The starting design is a 119-residue nanobody (VHH) modelled against archease from Myxococcia, whose sequence here may be a single domain of that protein.

Target: MSGRGHRPLEHTADLAVELWAPDEASLLVEGARALVELLTDGAELHGSAERPVELEALDPEDRLVRWLGEVLFLASTEGFLVTDAALELAGSSLRGTMRGEPGATARLRSEIKAVTYHDLQLTRGPEGYRARVVFDV

Starting design: QVKLEESGGGLVQAGRSLRLSCAASEHLSGIPRMGWFRQAPGKERESVAVINMEEDKKSYADSVKGRFTISRDNAKKTLYLQMNSLKPEDTAVYYCAASTRYSRGRLSWGQGTQVTVSS

Structure prediction before any mutation:
């Protein structure tokens, strides 16, 4: 059975999210959606533009953090707010296309300084992938 | 930019051990994560072992669990891979890699060291 989603982890000292998805690529997309939702306080976005993405990472946990770091970078520096992505994962490599709303700086409501490796969790279970990511605010 | 240099590879009989070293140009405490990859001829480069520097958490590919150990010596700026009970299937070029903080960048890679395991 497949399922995907995200939710903020409430009542913690740090800002964090829980993610779940049937596969790793979908988990990365859910992570991007969760991060952008936090940055915009859940604004409705229109993914009218596409951008390429290419990254290297050491393992799936590193890939999650580095992917979310790219999403955060684009949001904070260019106002490109990711809404979806088509990602291909091979070896150390992540490649694909991001979809997002361009020039959307006015939608930002919250500041996140960094995506961290702190208490990073990524597990594969019978129901797919689950992860916990902590952000620096 | 961190520079990485592997050493310790060579020809070794199956069942024996080798220890690979990866000398870094920078203090390891400033590098969030490091790891070892290997690439056999005609195959894709694959992750072997990874260490999270801050939490000292280690992970291994299933094919090497219980046989390989990743470790570090901060004073020497060196990452290690202890490879015990070597099998011919472990024959590959072994690469050290470091994750950088630049989100759009590549990993920092060493040039590799050959490990050949004879039966």
């Amino acid at each position: 059975m497949s399922g995907r989603g995200h939710r903020p982890l409430e009542h913690t000292a740090d800002l964090a999210v829980e993610l779940w998805a049937p596969d790793e690529a979908s988990l990365l997309v859910e992570g991007a959606r969760a991060l952008v939702e936090l940055l915009t306080d859940g604004a409705e976005l229109h993914g009218s533009a596409e951008r390429p993405v290419e990254l290297e990472a050491l393992d799936p946990e590193d890939r999650l953090v580095r992917w979310l770091g790219e999403v955060l970078f684009l949001a904070s520096t260019e106002g490109f707010l990711v809404t979806d992505a088509a990602l291909e994962l091979a070896g150390s490599s992540l490649r694909g296309t991001m979809r997002g709303e361009p020039g959307a700086t006015a939608r930002l409501r919250s500041e996140i300084k960094a995506v961290t490796y702190h208490d990073l969790q990524l597990t594969r279970g019978p129901e797919g992938y689950r992860a916990r990511v902590v952000f620096d605010v | 930019q961190v520079k990485l240099e592997e050493s310790g590879g060579g020809l070794v009989q199956a069942g024996r051990s080798l220890r690979l070293s990866c000398a870094a140009s920078e203090h390891l405490s400033g590098i969030p994560r490091m790891g070892w990859f290997r690439q056999a001829p005609g195959k894709e480069r694959e992750s072997v072992a990874v260490i999270n520097m801050e939490e000292d958490k280690k992970s291994y590919a299933d094919s090497v669990k219980g046989r390989f150990t990743i470790s570090r010596d901060n004073a020497k700026k060196t990452l290690y891979l202890q490879m015990n009970s070597l099998k011919p299937e472990d024959t590959a070029v072994y690469y050290c890699a470091a994750s950088t903080r630049y989100s759009r960048g590549r990993l920092s890679w060493g040039q590799g060291t050959q490990v050949t395991v004879s039966s």

All structures and binding effects described here are computed, not measured. Residues are numbered sequentially along each chain, not by an antibody scheme.

The binder's Phe37, Val50, Ser99 and Leu107 gather around target Leu58, a hydrophobic loop residue in largely acidic surroundings. Arg33 in CDR1 forms salt bridges with target Asp59, Glu61 and Asp62, while Arg104 and Arg106 in CDR3 pair with target Glu70 and Glu54, respectively. CDR3 also hydrogen-bonds to target Glu56 and Arg66, and binder Pro32 rests against target Tyr117.

This design is the first reference. Each candidate is built on the current reference, and its replacements are carried forward only if it improves on it.

Relative to the reference, would Arg33Leu + Ser59Lys be expected to raise or lower binding?

Result: Lower it, most likely. Leu33 lies against target Leu58, Asp62 and Tyr117 but gives up the arginine's salt bridges. Lys59 in CDR2 takes over the pairing with target Asp59 and Glu61. Either replacement could be responsible for the loss.

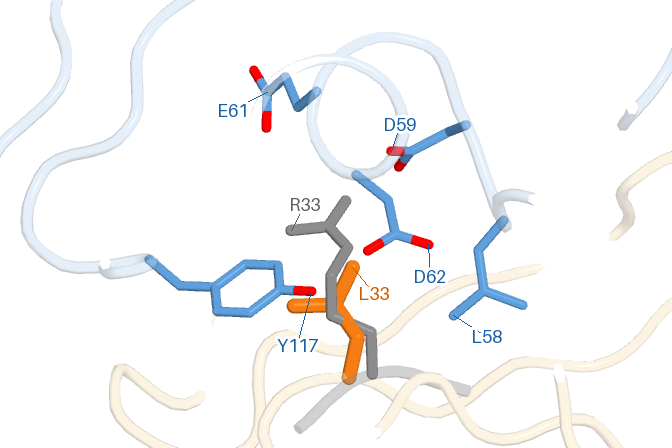
Arg33Leu beside target Leu58, Asp59, Glu61, Asp62 and Tyr117, with the old side chain gray, the new one orange and target residues blue. Here and below, any dashes link polar atoms that lie close in one sampled model; the text counts only contacts that most of the models share.

Should Arg104Lys + Arg106Leu be considered a gain-of-binding candidate?

Result: No, the predicted effect is neutral. Lys104 loses hold of target Glu70 and Phe73. Leu106 drops the salt bridge to target Glu54, stays against Glu56 and bonds to Arg66 through its backbone. The two salt bridges appear dispensable here.

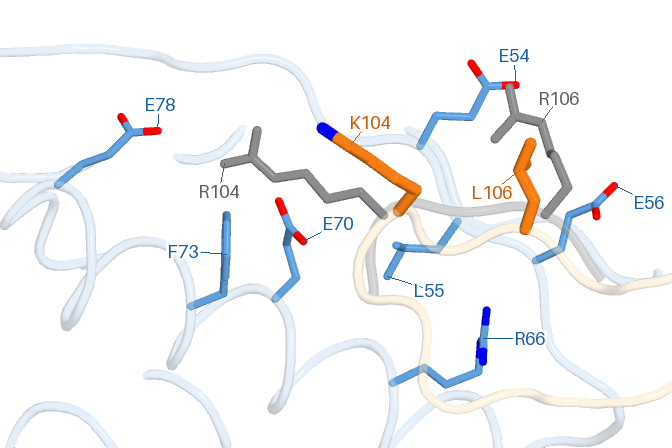
Arg104Lys and Arg106Leu near target Glu54, Glu56, Arg66, Glu70 and Phe73.

Is binding to the target enhanced by Arg104Lys + Leu107Phe?

Result: No, it is predicted to be greatly diminished. Leu107 in CDR3 fits against target Glu56, Ala57 and Leu58, whereas this candidate cannot be placed reliably on the target. Since Lys104 is tolerated in the previous pair, suspicion falls on the bulkier ring at 107.

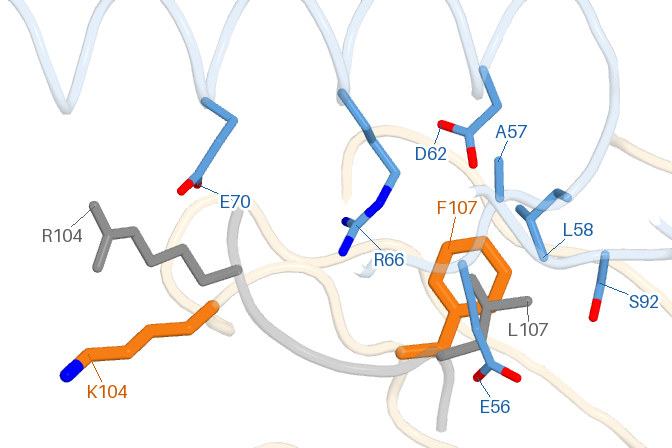
Leu107Phe and Arg104Lys with target Glu56, Ala57, Leu58, Arg66 and Glu70.

Would Lys58Thr + Ser103Asn be expected to raise or lower binding?

Result: Neither; binding would likely stay about the same. Binder position 58 in CDR2 has no lasting contact with either side chain. In CDR3, Ser103 only grazes target Arg66, while Asn103 bonds to it through the backbone. Binder Arg33 meanwhile loses its salt bridge to target Asp62.

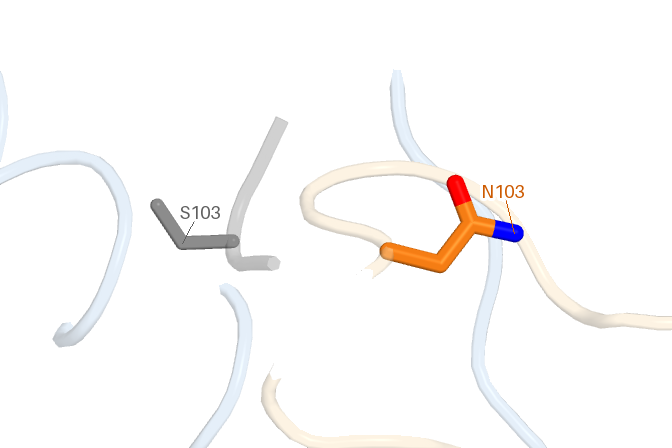
Ser103Asn, with the old binder overlaid on the new pose and no target residue near enough to draw.

Should Asn52Asp + Ala97Tyr be considered a gain-of-binding candidate?

Result: No, it is predicted to lose binding heavily. Asp52 in CDR2 gives up a faint contact with target Tyr117, and Tyr97 in CDR3 presses against target Leu58 and bonds to its backbone. Other links break, including the backbone bond from binder Leu107 to target Glu56. The large tyrosine may displace its neighbours, or the added negative charge may suit this acidic surface poorly.

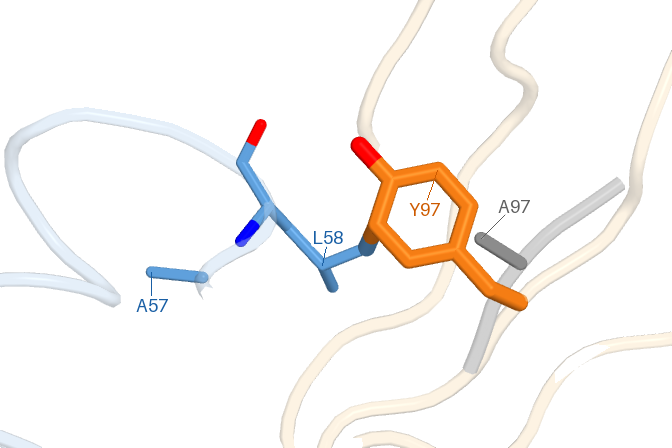
Ala97Tyr beside target Ala57 and Leu58.

Is binding enhanced by Glu55Ser + Leu107Tyr?

Result: No, modelled binding is sharply diminished. Ser55 in CDR2 loses the hydrogen bond to the backbone of target Asp119. Tyr107 reaches target Asp62 and Arg66 but lets go of Glu56. The binder shifts, and its Arg33 parts from target Asp62 and Tyr117, again suggesting that a ring fits badly at 107.

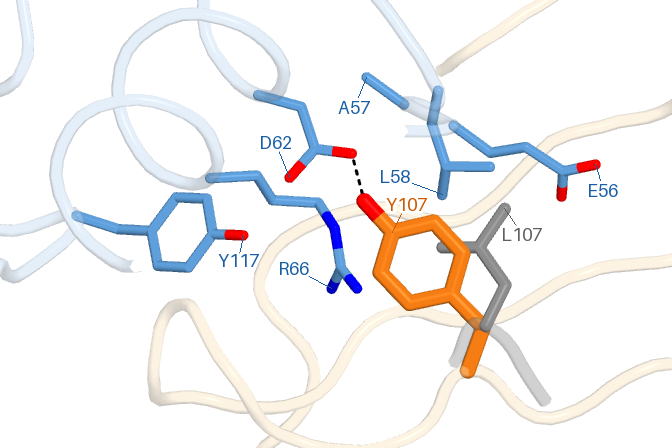
Leu107Tyr near target Glu56, Leu58, Asp62 and Arg66, with the old binder overlaid on the new pose.

Relative to the reference, would Ser103Gly + Leu107Asp raise or lower binding?

Result: Lower it greatly, the prediction indicates. Gly103, like the serine, only brushes target Arg66. Asp107 gains a salt bridge to that arginine, but puts a negative charge against target Leu58 and close to Asp62. Burying the charge beside another acid probably costs more than the bridge returns.

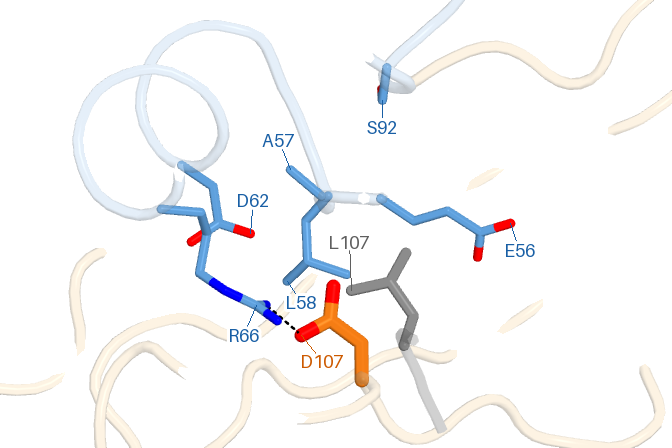
Leu107Asp among target Glu56, Leu58, Asp62 and Arg66.

Should Thr100Gly + Arg106Lys count as a gain-of-binding candidate?

Result: No, computed binding is about level. Gly100 in CDR3 loses a backbone bond to target Arg66, while Lys106 makes one and leaves target Glu54 and Glu56. Neither original side chain seems essential.

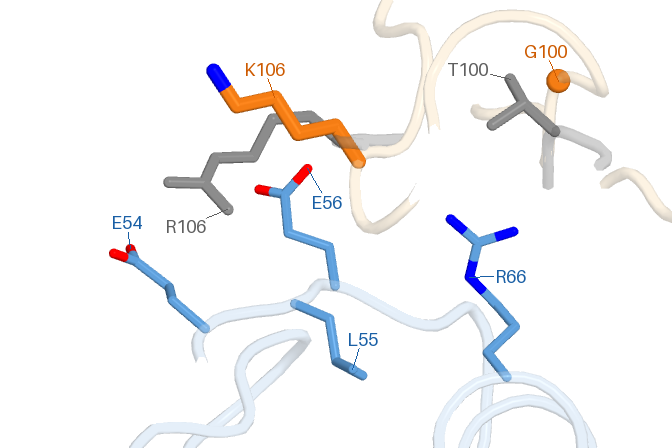
Arg106Lys and Thr100Gly near target Glu54, Leu55, Glu56 and Arg66.

Is binding to the target enhanced by Arg33Asn + Leu107Lys?

Result: No, it is expected to be much diminished. No dependable pose emerges, so new contacts cannot explain the result. The pair removes both the salt-bridging arginine and the leucine that covers target Leu58, and their effects cannot be separated.

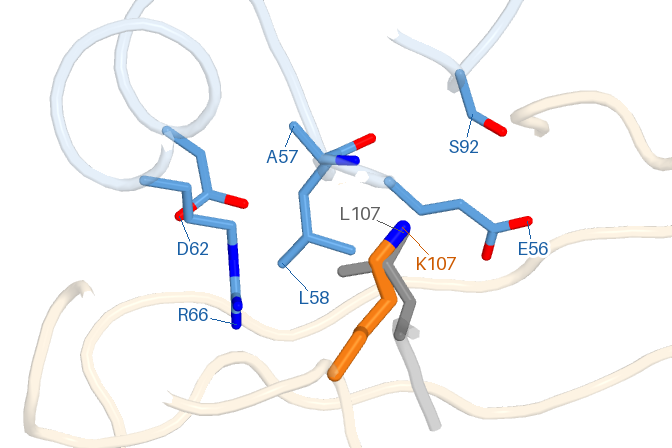
Leu107Lys with target Glu56, Ala57, Leu58, Asp62 and Arg66.

Would Arg33Ala + Ser103Asn be expected to raise or lower binding?

Result: Raise it, most likely, and this candidate becomes the reference. Ala33 gives up the salt bridges and only skims target Leu58, Asp62 and Tyr117. The backbones of Asn103 and Arg104 now bond to target Arg66, and binder Glu55 and Ser59 gain hydrogen bonds to target His118 and Asp59, respectively. Ser103Asn is neutral alongside Lys58Thr, which hints that the small alanine helps the loops settle, though neither replacement is tested alone.

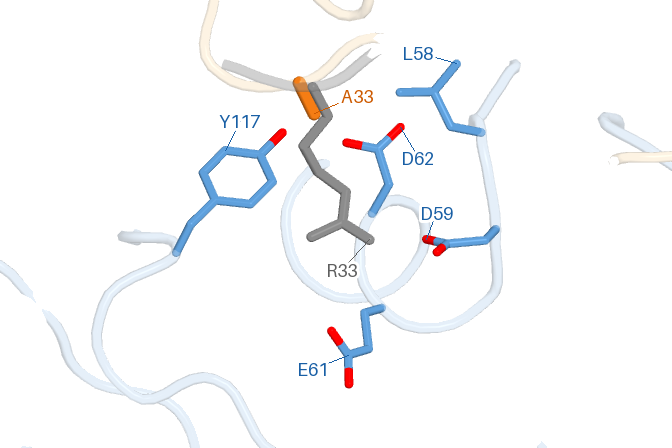
Arg33Ala beside target Leu58, Asp59, Glu61, Asp62 and Tyr117.

Should Ser59Tyr + Asn103Gln be considered a gain-of-binding candidate?

Result: No, it is predicted to lose binding. Tyr59 trades the serine's hydrogen bond to target Asp59 for bonding and packing with Glu61. Gln103 keeps its backbone bond to target Arg66, but neighbouring binder Arg104 loses its own. Either larger side chain may disturb the fit.

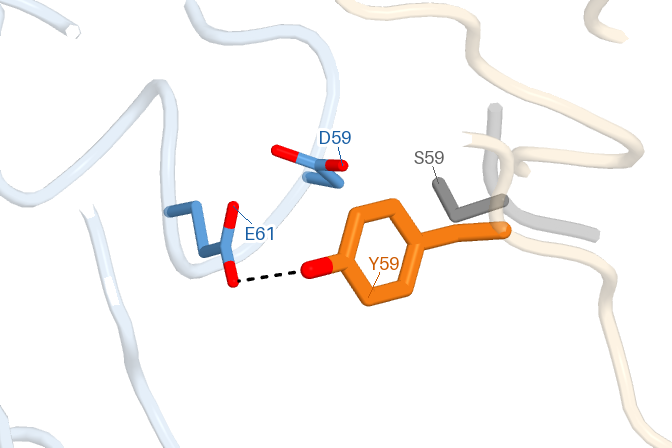
Ser59Tyr beside target Asp59 and Glu61.

Is binding enhanced by Ala33Ser + Ser99Thr?

Result: No, predicted binding is diminished. Ser33 makes as little contact as the alanine. Ser99 in CDR3 hydrogen-bonds to target Asp62, Arg66 and Tyr117, whereas Thr99 keeps only the packing against Leu58 and Arg66. Binder Pro32 also leaves target Tyr117. Threonine still has a hydroxyl, so its extra methyl group may be the obstacle.

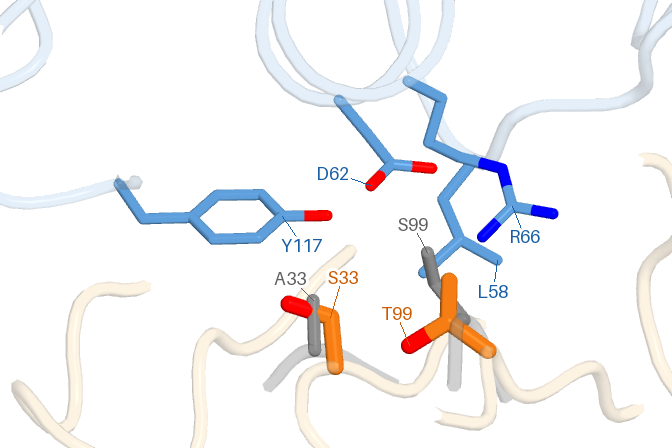
Ser99Thr and Ala33Ser among target Leu58, Asp62, Arg66 and Tyr117.

Relative to the reference, would Glu54Asp + Ser99Thr be expected to raise or lower binding?

Result: Lower it by a wide margin, most likely. The shorter Asp54 in CDR2 loses light contacts with target Tyr117 and His118. Thr99 again lacks the serine's hydrogen bonds, and the backbones of binder Thr100, Asn103 and Arg104 all release target Arg66. The threonine is a plausible common cause of this loss and the previous one.

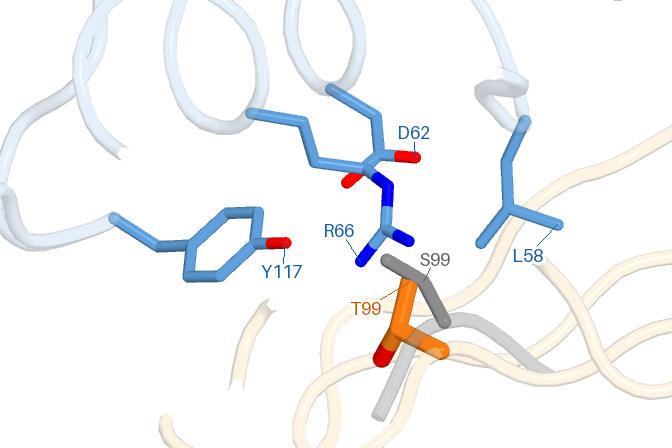
Ser99Thr beside target Leu58, Asp62, Arg66 and Tyr117.

Should Asn52Ile + Gly105Arg be considered a gain-of-binding candidate?

Result: Yes, it is predicted to gain binding, and both replacements join the reference. Ile52 lays a hydrophobic side chain against target Tyr117, which the asparagine hardly reaches. Arg105 in CDR3 keeps the glycine's backbone-to-backbone bond with target Glu56, adding packing against Leu55 and Glu70 and a salt bridge to Glu70. Together they seem to outweigh lost hydrogen bonds to target Asp59 and Asp119.

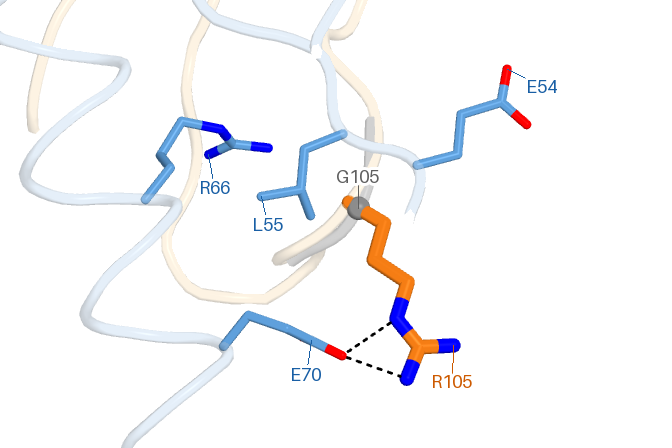
Gly105Arg near target Glu54, Leu55, Arg66 and Glu70.

Is binding to the target enhanced by Ile52Phe + Ala98Phe?

Result: No, modelled binding is essentially unaltered. Phe52 still covers target Tyr117 and also reaches Asp62, while Phe98 in CDR3 finds no stable partner. Binder Glu54 gains a bond to target His118 as Ser99 loses one to Tyr117. Position 52 appears to accept either hydrophobic shape.

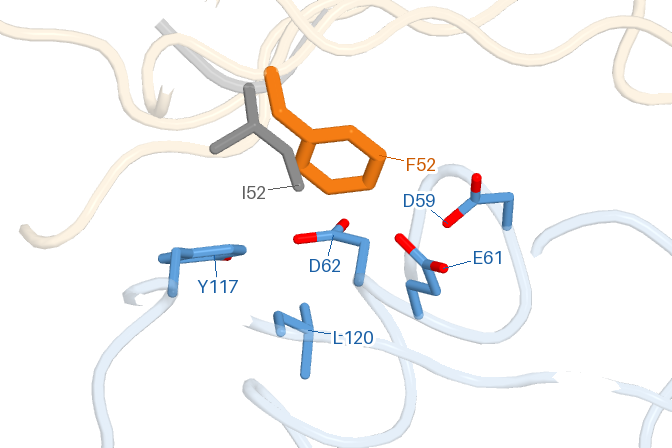
Ile52Phe near target Asp59, Glu61, Asp62, Tyr117 and Leu120.

Would Ala33Arg + Lys57Arg be expected to raise or lower binding?

Result: Lower it, most likely. The restored Arg33 pairs with target Asp59 and Glu61. Arg57 in CDR2 keeps the lysine's salt bridge to target Glu61 but loses its hydrogen bond to the Leu120 backbone. The outcome fits a preference for a small residue at 33, although the lost bond could also account for it.

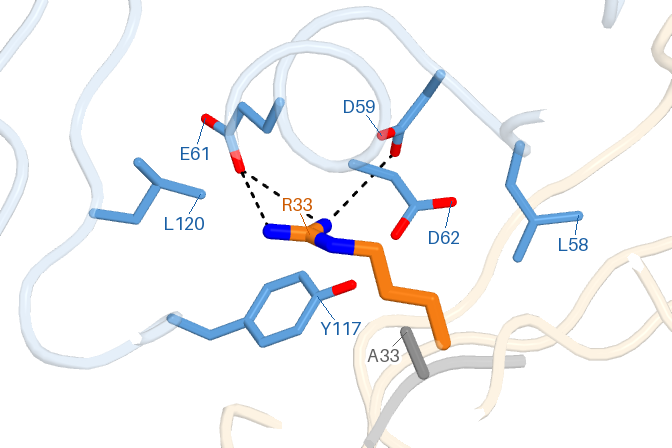
Ala33Arg among target Leu58, Asp59, Glu61, Asp62 and Tyr117.

Should Ser99Ala + Arg105Tyr count as a gain-of-binding candidate?

Result: No, the computed effect is neutral. Tyr105 keeps the backbone bond to target Glu56 and meets Glu70 with packing and a hydrogen bond, so a charge may be unnecessary there. Ala99 loses the serine's hydrogen bonds just as threonine does. Unless the tyrosine compensates, threonine's branched shape is a likelier problem than the missing bonds.

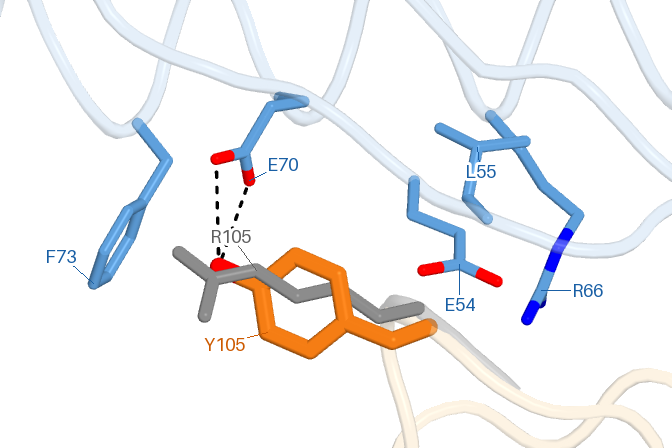
Arg105Tyr near target Leu55, Arg66, Glu70 and Phe73.

Is binding enhanced by Ala98Asn + Leu107Phe?

Result: No, it is predicted to fall steeply. Asn98, like the alanine, scarcely meets target Leu58. Phe107 still lies against target Glu56, Ala57 and Leu58, but its backbone bond to Glu56 is gone, as is the one from binder Arg106 to target Arg66. The ring probably pushes this stretch of CDR3 out of place.

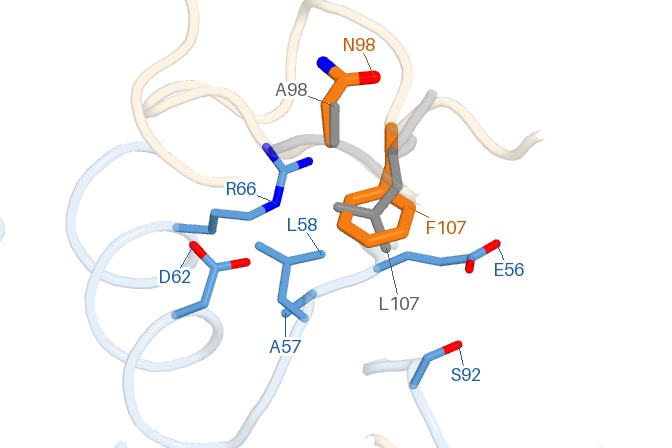
Leu107Phe and Ala98Asn near target Glu56, Ala57, Leu58 and Arg66.

The best design overall carries Arg33Ala + Asn52Ile + Ser103Asn + Gly105Arg. It is predicted to bind far better than the starting design, and its interface is modelled with confidence.

Final design: QVKLEESGGGLVQAGRSLRLSCAASEHLSGIPAMGWFRQAPGKERESVAVIIMEEDKKSYADSVKGRFTISRDNAKKTLYLQMNSLKPEDTAVYYCAASTRYNRRRLSWGQGTQVTVSS

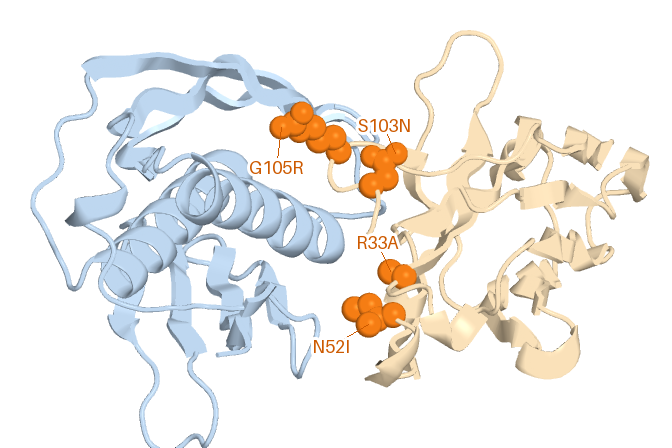
The whole final complex, with the target pale blue, the binder pale orange and the side chains that differ from the start as orange spheres.

What does this target want from a binder? The predictions favor a close hydrophobic fit around target Leu58, supplied by binder Phe37, Val50 and Leu107, with the CDR3 backbone hydrogen-bonded to target Glu56 and Arg66. They favor alanine at binder position 33, found together with Asn103, and a small unbranched residue, serine or alanine, at 99. Position 52 does well with isoleucine or phenylalanine against target Tyr117, and 105 with a side chain long enough to bond to target Glu70, such as arginine or tyrosine. Binder Lys57, which links target Glu61 and Leu120, seems worth keeping, while 100, 104 and 106 appear more forgiving.

Because the replacements come in pairs, each preference is an inference. The clearest is to keep Leu107, since every candidate with an aromatic or charged residue there is predicted to bind far worse. The predictions also argue against threonine at 99 and, more tentatively, against larger residues at 33, 59 and 97. Although the site is acidic, they give little reason to add salt bridges at the expense of fit.